# A nanobody against a Sphingomonadales acyl carrier protein

The binder covered a largely helical face of an acyl carrier protein from Sphingomonadales, along with the start of the chain and a nearby loop. This surface mixed hydrophobic side chains with acidic and basic ones. All structures and binding effects described here were predicted, and none was measured.

Target sequence: MIADVLGLEAATVNEFTPETGLFGHLPELDSMAVAGLLTEMEDRLGFIIEDDDVDGEMLETYGGLLEFAHTKRVEA

Starting nanobody (VHH), the initial lead: QVQLVESGGGSVQPGESLRLSCQASGRIAIIVAMAWYRQAPGKQRELVARISLLGRTEYGDSAWGRFTISRDNTRNTVYLQMTSLNVEDTAVYYCNGYVLRELDVFDLEEYWGRGTQVTVSS

In silico complex, binder last:
């Protein structure tokens, strides 16, 4: 999922930690890639991401995205 | 698979303290959140405390001020330090966790422990 959407190698994603920088830190994660990733998360996880759900802190690190996914999972 | 195993339950007198532990094991990439719930006889299960991956905490109304949740990410373990226990705290305490098994996805799986009994009686 992440590797495919962002055009990353599997080895790169396998090294992710909660502290791994995303938006502003990965050249592959530009605004188009962000939109694609969020769309894939909605489709795969079955929740809706609204415009005001998205902020820079959520996307700053892999851990931030995981916490966001957890929040949506618990709200469902 | 993933297992959550609670320990530290037991019988104590009012005013005493207990520390519950919950260790996660199995095929785990990241534990995204862990929580303690409790269920007393004749009551609905209720949130006691939750701690997120980034360390943010949430406490249920009955536990506020007396209980502290913490986690040790290197041991995949969460703790509940309970102080000033009273008879109304008597319940089965359940560990709950949201686990990511693979890094390439956001598919969080929910797991529950089998629970540990806490009994507060004089």
């Amino acid at each position: 999922m992440i590797a495919d959407v962002l055009g990353l190698e599997a080895a790169t994603v396998n090294e992710f930690t909660p502290e791994t920088g995303l938006f502003g830190h990965l050249p592959e994660l530009d605004s188009m890639a962000v939109a694609g990733l969020l769309t894939e998360m909605e489709d795969r996880l079955g929740f809706i991401i609204e415009d005001d759900d998205v902020d820079g802190e959520m996307l700053e690190t892999y851990g931030g995205l995981l916490e966001f996914a957890h929040t949506k999972r618990v709200e469902a | 698979q993933v297992q959550l195993v609670e320990s530290g339950g037991g019988s104590v007198q009012p005013g005493e303290s207990l520390r519950l532990s919950c260790q996660a094991s199995g095929r785990i990439a990241i534990i995204v959140a862990m929580a303690w719930y409790r269920q007393a006889p004749g009551k609905q299960r209720e949130l006691v405390a939750r701690i997120s991956l980034l360390g943010r905490t949430e406490y249920g109304d009955s536990a506020w001020g007396r209980f502290t949740i913490s986690r040790d990410n290197t041991r995949n373990t969460v703790y509940l330090q309970m102080t000033s226990l009273n008879v109304e705290d008597t319940a089965v305490y359940y560990c709950n966790g949201y686990v990511l098994r693979e890094l390439d996805v956001f598919d969080l799986e929910e797991y529950w422990g089998r629970g540990t009994q806490v009994t507060v009686s004089s």

Numbering is sequential along each chain and follows no antibody scheme. Every swap was made in the binder, and each candidate was built from the current lead and compared with it.

## 1. p.Leu54Arg

Leu54, in CDR2, lay against target Glu67 and hydrogen-bonded to it through its backbone. With arginine there, computed binding stayed about level, and the swap was not kept. Arg54 preserved those contacts, formed salt bridges with target Glu57 and Glu67, and hydrogen-bonded to target Thr61. The cost of ordering and desolvating a long charged side chain may have cancelled these gains.

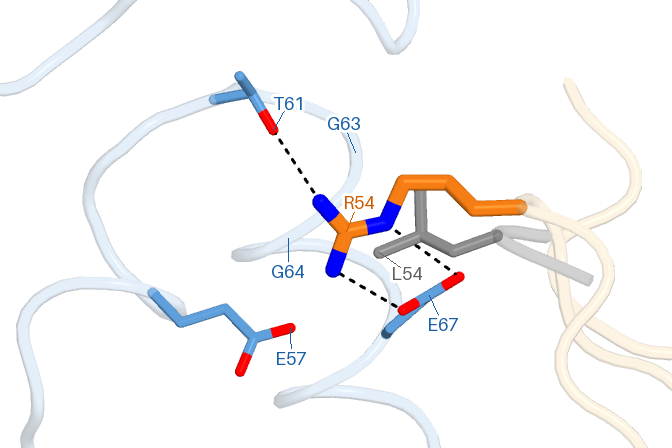
The p.Leu54Arg swap near target Glu57, Thr61 and Glu67, with the old side chain gray, the new one orange and target residues blue. Here and below, any dashes link polar atoms that lie close in one sampled model; the text counts only contacts that most of the models share.

## 2. p.Gly55Ser/p.Tyr98Met

Gly55 only grazed target Glu67, while Tyr98, in CDR3, covered target His70, Arg73 and Val74. The candidate was less likely to bind, by the model. Ser55 found no stable partner, and Met98 no longer reached Val74. A flat ring may have suited this patch better, though either swap could have been responsible.

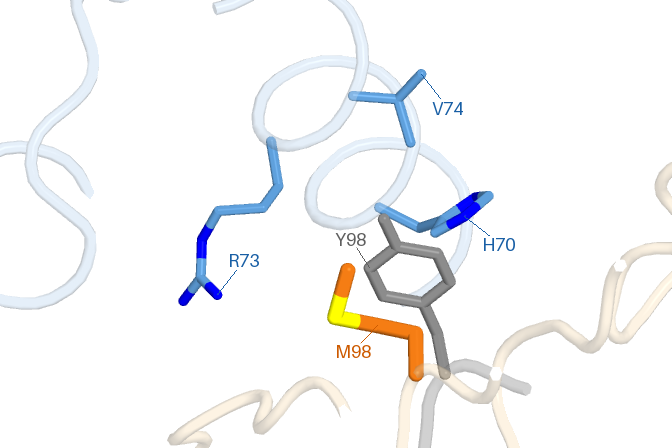
The p.Tyr98Met swap beside target His70, Arg73 and Val74.

## 3. p.Arg56Lys/p.Asp104Pro

Arg56 formed a salt bridge with target Glu57. Asp104 hydrogen-bonded to the backbone of target Met1, Ile2 and Ala3 and touched Val13. Computed binding fell sharply, and no reliable complex emerged. Lysine retained the positive charge, whereas proline had neither a carboxylate nor a backbone NH, making it the likelier culprit.

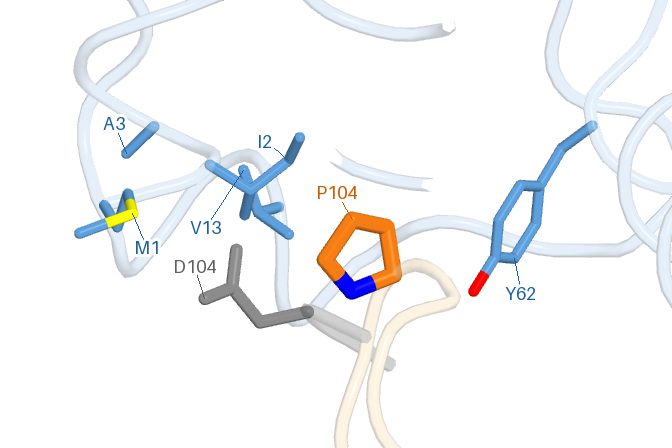
The p.Asp104Pro swap near target Met1, Ile2, Ala3 and Val13.

## 4. p.Leu53Ser/p.Tyr98Arg

Leu53 nestled against target Pro18, Gly63 and Leu66, with its backbone bonded to Glu67; Tyr98 rested on target His70, Arg73 and Val74. By the model, this pair was far less likely to bind. The binder could not be placed with confidence. Serine presumably gave up hydrophobic cover, and arginine may have been repelled by target Arg73.

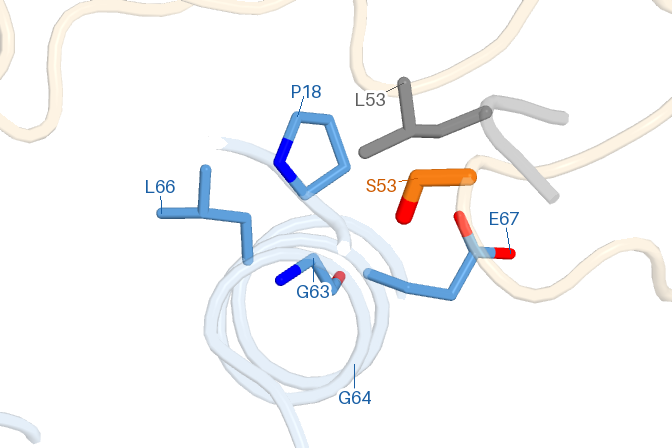
The p.Leu53Ser swap among target Pro18, Gly63, Leu66 and Glu67.

## 5. p.Tyr98Phe

This swap removed only the hydroxyl from the ring lying on target His70, Arg73 and Val74. Computed binding was essentially unchanged, so the current lead stood. Phe98 touched the same residues, suggesting that the hydroxyl contributed little.

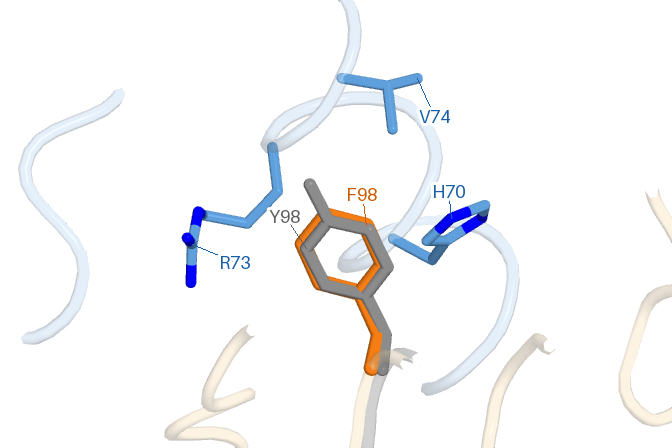
The p.Tyr98Phe swap beside target His70, Arg73 and Val74.

## 6. p.Leu54Trp/p.Asp104Phe

Aromatics replaced Leu54, which contacted target Glu67, and Asp104, which bonded to the target's first residues. A large drop in computed binding followed, with no trustworthy binding arrangement. Phenylalanine could not accept aspartate's hydrogen bonds, and tryptophan's bulk may have added to the loss.

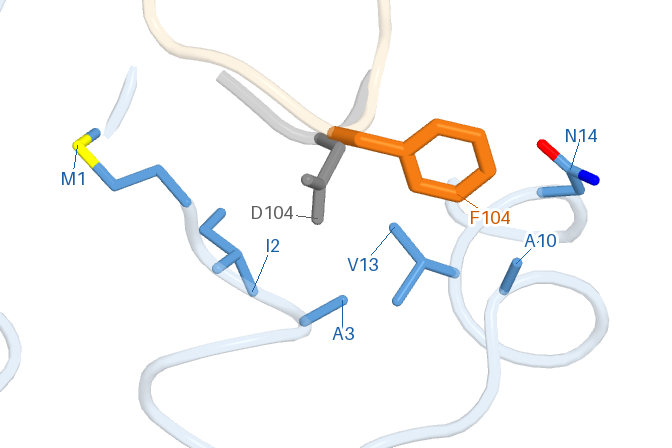
The p.Asp104Phe swap near target Met1, Ile2, Ala3 and Val13.

## 7. p.Ile30Val/p.Glu110Ile

Ile30, in CDR1, spanned target Pro18, Tyr62 and Leu66, and Glu110 brushed target Arg73. Computed binding went down. The shorter Val30 reached only Leu66, while Ile110 leaned on Arg73. Reduced hydrophobic coverage, or the loss of an acid near that arginine, could have explained the decline.

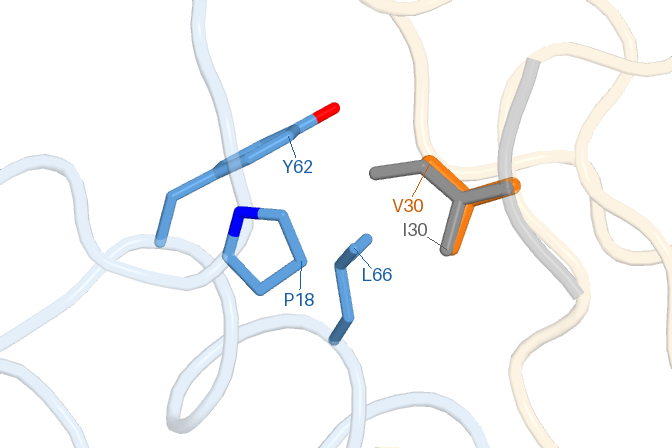
The p.Ile30Val swap near target Pro18, Tyr62 and Leu66.

## 8. p.Leu103Phe/p.Asp107Leu

Leu103 touched target Asn14 and Tyr62, with a backbone hydrogen bond to the latter, and Asp107 paired with target Arg44. The model made this candidate less likely to bind. Both new side chains only skimmed the target, the salt bridge vanished, and binder Asp104 lost some hydrogen bonds. Binder Val105 gained contacts with target Tyr62, Leu65 and Leu66, suggesting a loop shift that did not repay the losses.

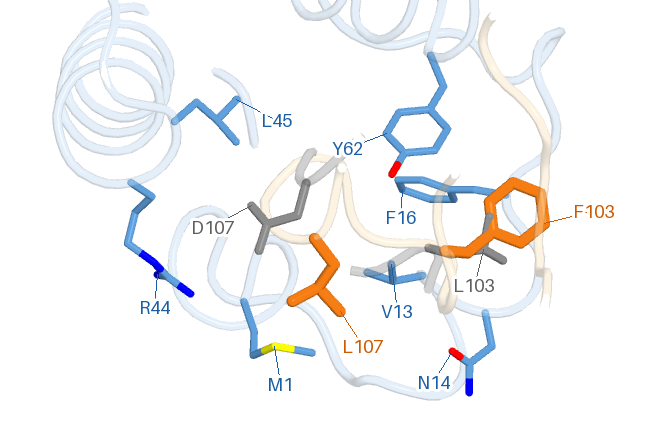
The p.Leu103Phe/p.Asp107Leu swaps near target Asn14, Phe16, Arg44 and Tyr62.

## 9. p.Val32Ile/p.Asp107Arg

Val32 sat on target Leu66 and His70, while Asp107 held its salt bridge to target Arg44. Here computed binding declined. Ile32 kept the same partners, but Arg107 had no lasting contact. Reversing the charge near Arg44 was the more plausible cause, although it was not tested alone.

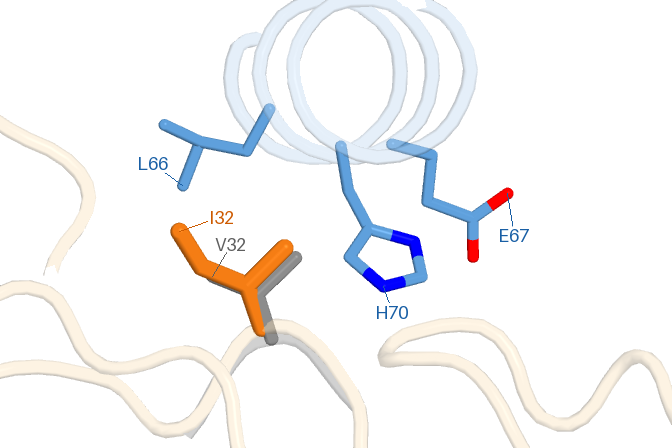
The p.Val32Ile swap beside target Leu66, Glu67 and His70.

## 10. p.Leu54Ile/p.Leu103Asp

Leu54 bordered target Glu67, and Leu103 lay against target Asn14 and Tyr62. The result was much less likely to bind, by the model, and its position on the target was uncertain. Asp103 may have fitted poorly near the target's backbone carbonyls, or branching at Ile54 may have disturbed CDR2.

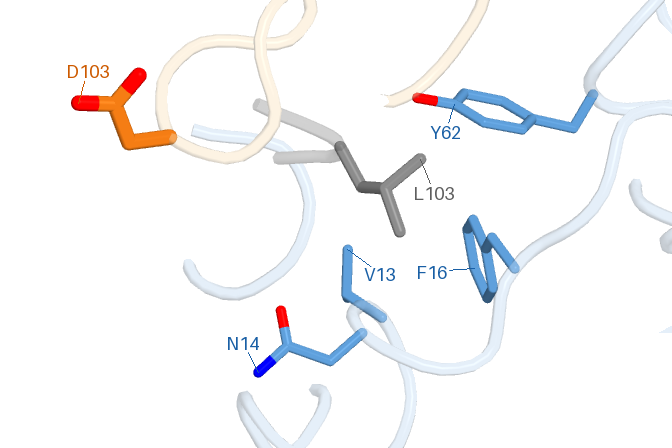
The p.Leu103Asp swap, laid onto the earlier design's pose, near target Val13, Asn14, Phe16 and Tyr62.

## 11. p.Tyr98Glu/p.Phe106Met

Tyr98 covered target His70, Arg73 and Val74, while Phe106 occupied a hydrophobic pocket of target Met1, Ile2, Met41, Tyr62, Leu65 and Leu66. Together the swaps lowered computed binding. Glu98 gained a hydrogen bond to His70 and a salt bridge with Arg73 but lost Val74, and Met106 lost Tyr62. The polar gains apparently could not replace the aromatic packing.

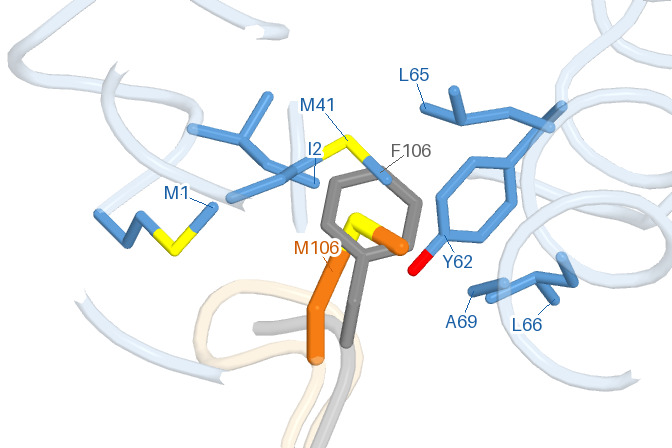
The p.Phe106Met swap among target Met1, Ile2, Met41, Tyr62, Leu65 and Leu66.

## 12. p.Asp104Met

Asp104, hydrogen-bonded to the backbone of target Met1, Ile2 and Ala3, was changed on its own. Computed binding went down, and the model offered no dependable complex. This result, together with the proline and phenylalanine candidates, suggested that the carboxylate capped exposed NH groups at the start of the target's first helix, which a nonpolar side chain could not do.

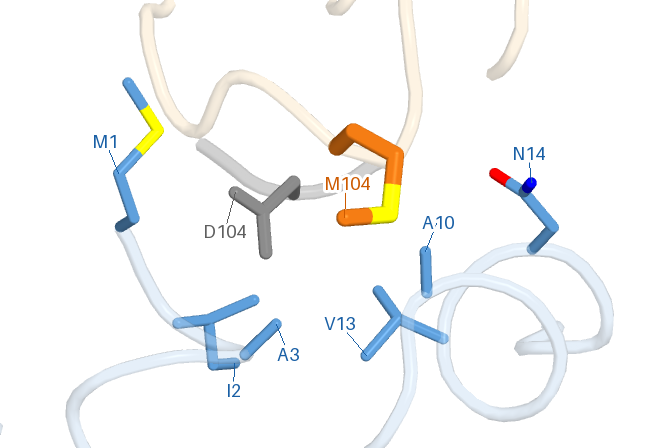
The p.Asp104Met swap near target Met1, Ile2, Ala3 and Val13.

## 13. p.Ser52Leu

Ser52 touched target Glu67 and hydrogen-bonded to it. With leucine, the candidate was more likely to bind, by the model, and became the current lead. The hydrogen bond disappeared, but Leu52 pressed against Glu67, as did binder Leu53, while binder Val32 lost target His70. Covering the glutamate's nonpolar stem was probably worth more than the serine's bond.

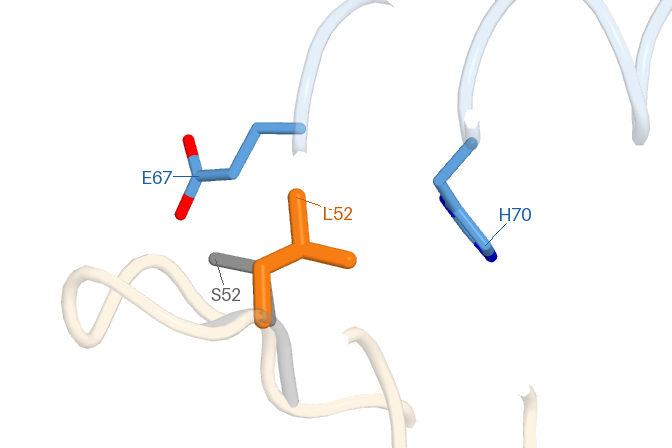
The p.Ser52Leu swap beside target Glu67 and His70.

## 14. p.Leu53Ala/p.Leu108Phe

Leu53 now contacted target Pro18, Gly63, Leu66 and Glu67. Leu108 lay on target Ala69 and His70, with its backbone bonded to Arg73. Computed binding dropped below that of the current lead. Ala53 retained only its backbone bond to Glu67, while Phe108 added packing against Arg73. The space vacated at position 53 probably outweighed that addition.

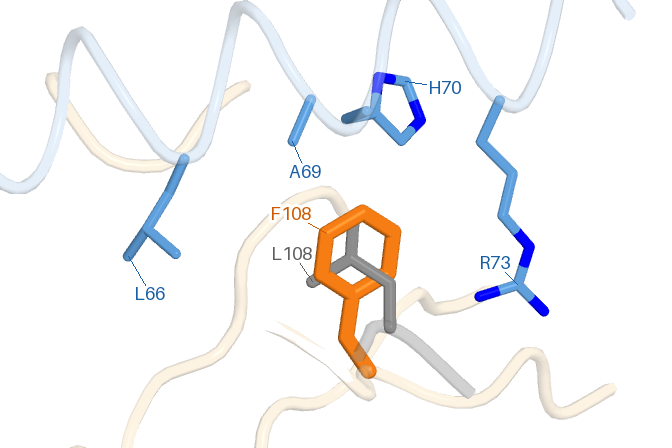
The p.Leu108Phe swap near target Leu66, Ala69, His70 and Arg73.

## 15. p.Leu53Tyr/p.Glu110Leu

Leu53, seated between target Pro18 and the helix bearing Leu66, was enlarged, and Glu110, at the fringe of target Arg73, lost its charge. By the model, binding became less likely. Tyr53 touched only Pro18 and lost the backbone bond to target Glu67; Leu110 made no persistent contact. Given the serine and alanine candidates, position 53 seemed to suit leucine's size, though it was never changed alone.

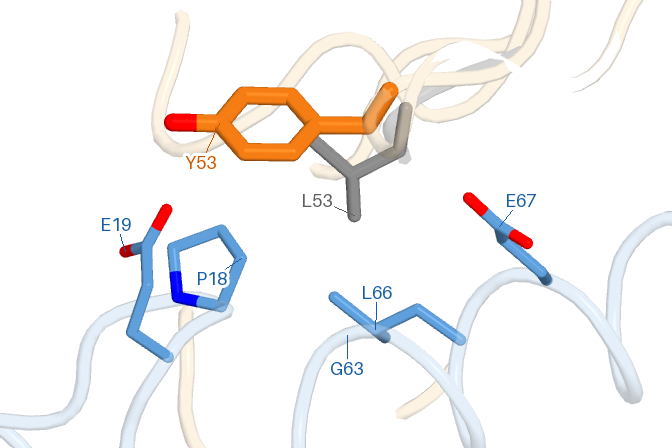
The p.Leu53Tyr swap among target Pro18, Gly63, Leu66 and Glu67.

## 16. p.Thr57Ile/p.Val105Ile

Thr57 had no regular contact with the target, and Val105 rested on target Arg44. Computed binding went up, and both swaps were carried forward. Ile57 stayed off the interface, but Ile105 entered the pocket of target Ile2, Met41, Leu65, Leu66 and Ala69, and its backbone bonded to Tyr62. Binder Phe106 gained target Val5, Glu40 and Arg44, while binder Asp104 gave up some hydrogen bonds. Fuller hydrophobic packing was the likely reason, although Ile57 could have helped indirectly.

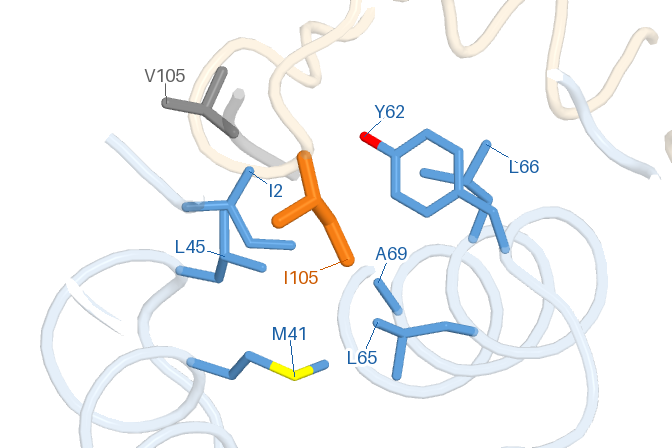
The p.Val105Ile swap among target Ile2, Met41, Leu45, Tyr62, Leu65, Leu66 and Ala69.

## 17. p.Tyr98Phe/p.Leu103Arg

In the current lead, Tyr98 touched target His70 and Val74, while Leu103 touched target Asn14 and bonded through its backbone to Tyr62. This pair was more likely to bind, by the model, and took over as the current lead. Phe98 added target Arg73, and Arg103 kept leucine's contacts while hydrogen-bonding to the backbone of target Phe16. Binder Ile105 gained packing on target Tyr62, and binder Ile30 lost target Pro18 and Tyr62. Because p.Tyr98Phe had been neutral earlier, arginine's new bond seemed the likelier contributor, but that comparison came from a different lead.

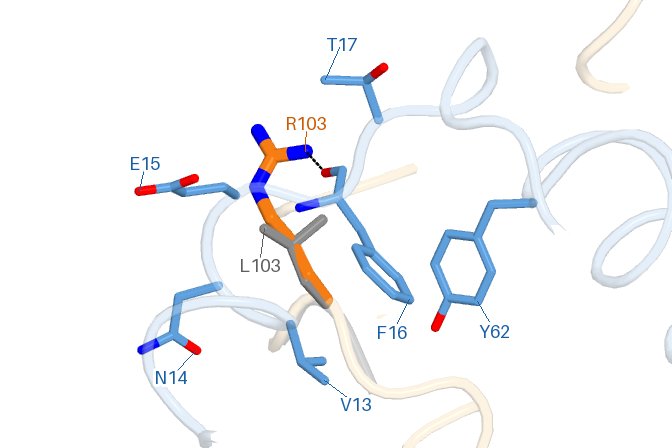
The p.Leu103Arg swap near target Val13, Asn14, Phe16 and Tyr62.

## 18. p.Leu108Asp

Leu108 now rested on target Ala69. With aspartate in its place, computed binding went down steeply. Asp108 made a salt bridge and a backbone hydrogen bond with target Arg73 but left Ala69. Binder Ile105 also lost Ala69, and binder Phe106 lost target Val5. A charge at the pocket's rim appeared to loosen the neighboring hydrophobic packing.

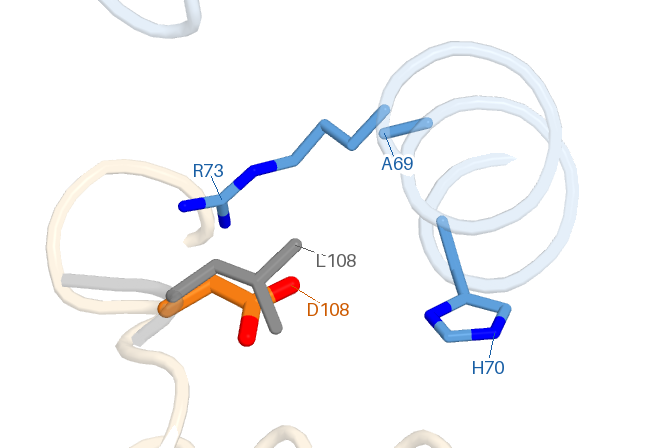
The p.Leu108Asp swap near target Ala69, His70 and Arg73.

## The resulting design and the target's preferences

The best design was candidate 17, carrying p.Ser52Leu/p.Thr57Ile/p.Tyr98Phe/p.Leu103Arg/p.Val105Ile. By the model it was far more likely to bind than the starting nanobody, though confidence in its interface was moderate.

Final sequence: QVQLVESGGGSVQPGESLRLSCQASGRIAIIVAMAWYRQAPGKQRELVARILLLGRIEYGDSAWGRFTISRDNTRNTVYLQMTSLNVEDTAVYYCNGFVLRERDIFDLEEYWGRGTQVTVSS

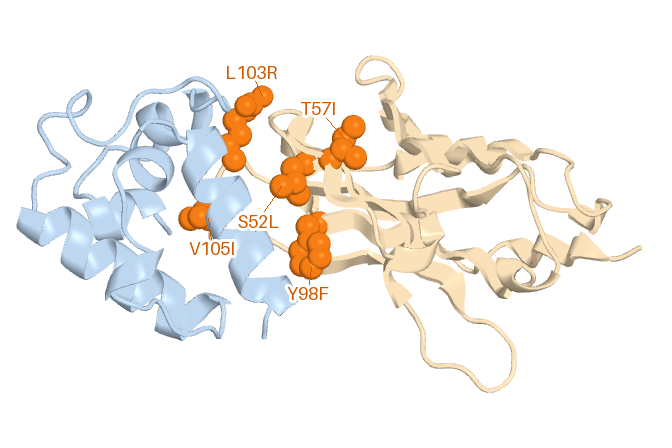
The whole final complex, with the target pale blue, the binder pale orange and side chains that differ from the start as orange spheres.

The predictions favored hydrophobic coverage of the pocket around target Ile2, Met41, Leu45, Leu65, Leu66 and Ala69, supplied by binder Ile105 and Phe106, with Leu108 at the rim. They also favored leucines at binder positions 52 and 53 against target Glu67 and its neighbors, and an aromatic ring at position 98 over target His70, Arg73 and Val74. Position 54 tolerated leucine or arginine. Several of these preferences rested on paired swaps and were correspondingly tentative.

The favored polar side chains reached the target's backbone: binder Asp104 at the start of the chain and, less certainly, Arg103 at target Phe16. The predictions argued against a nonpolar residue at 104, a charge at 108, and probably a much smaller or larger side chain at 53. They gave no support to trading hydrophobic packing for salt bridges, since no candidate that gained one improved in computed binding.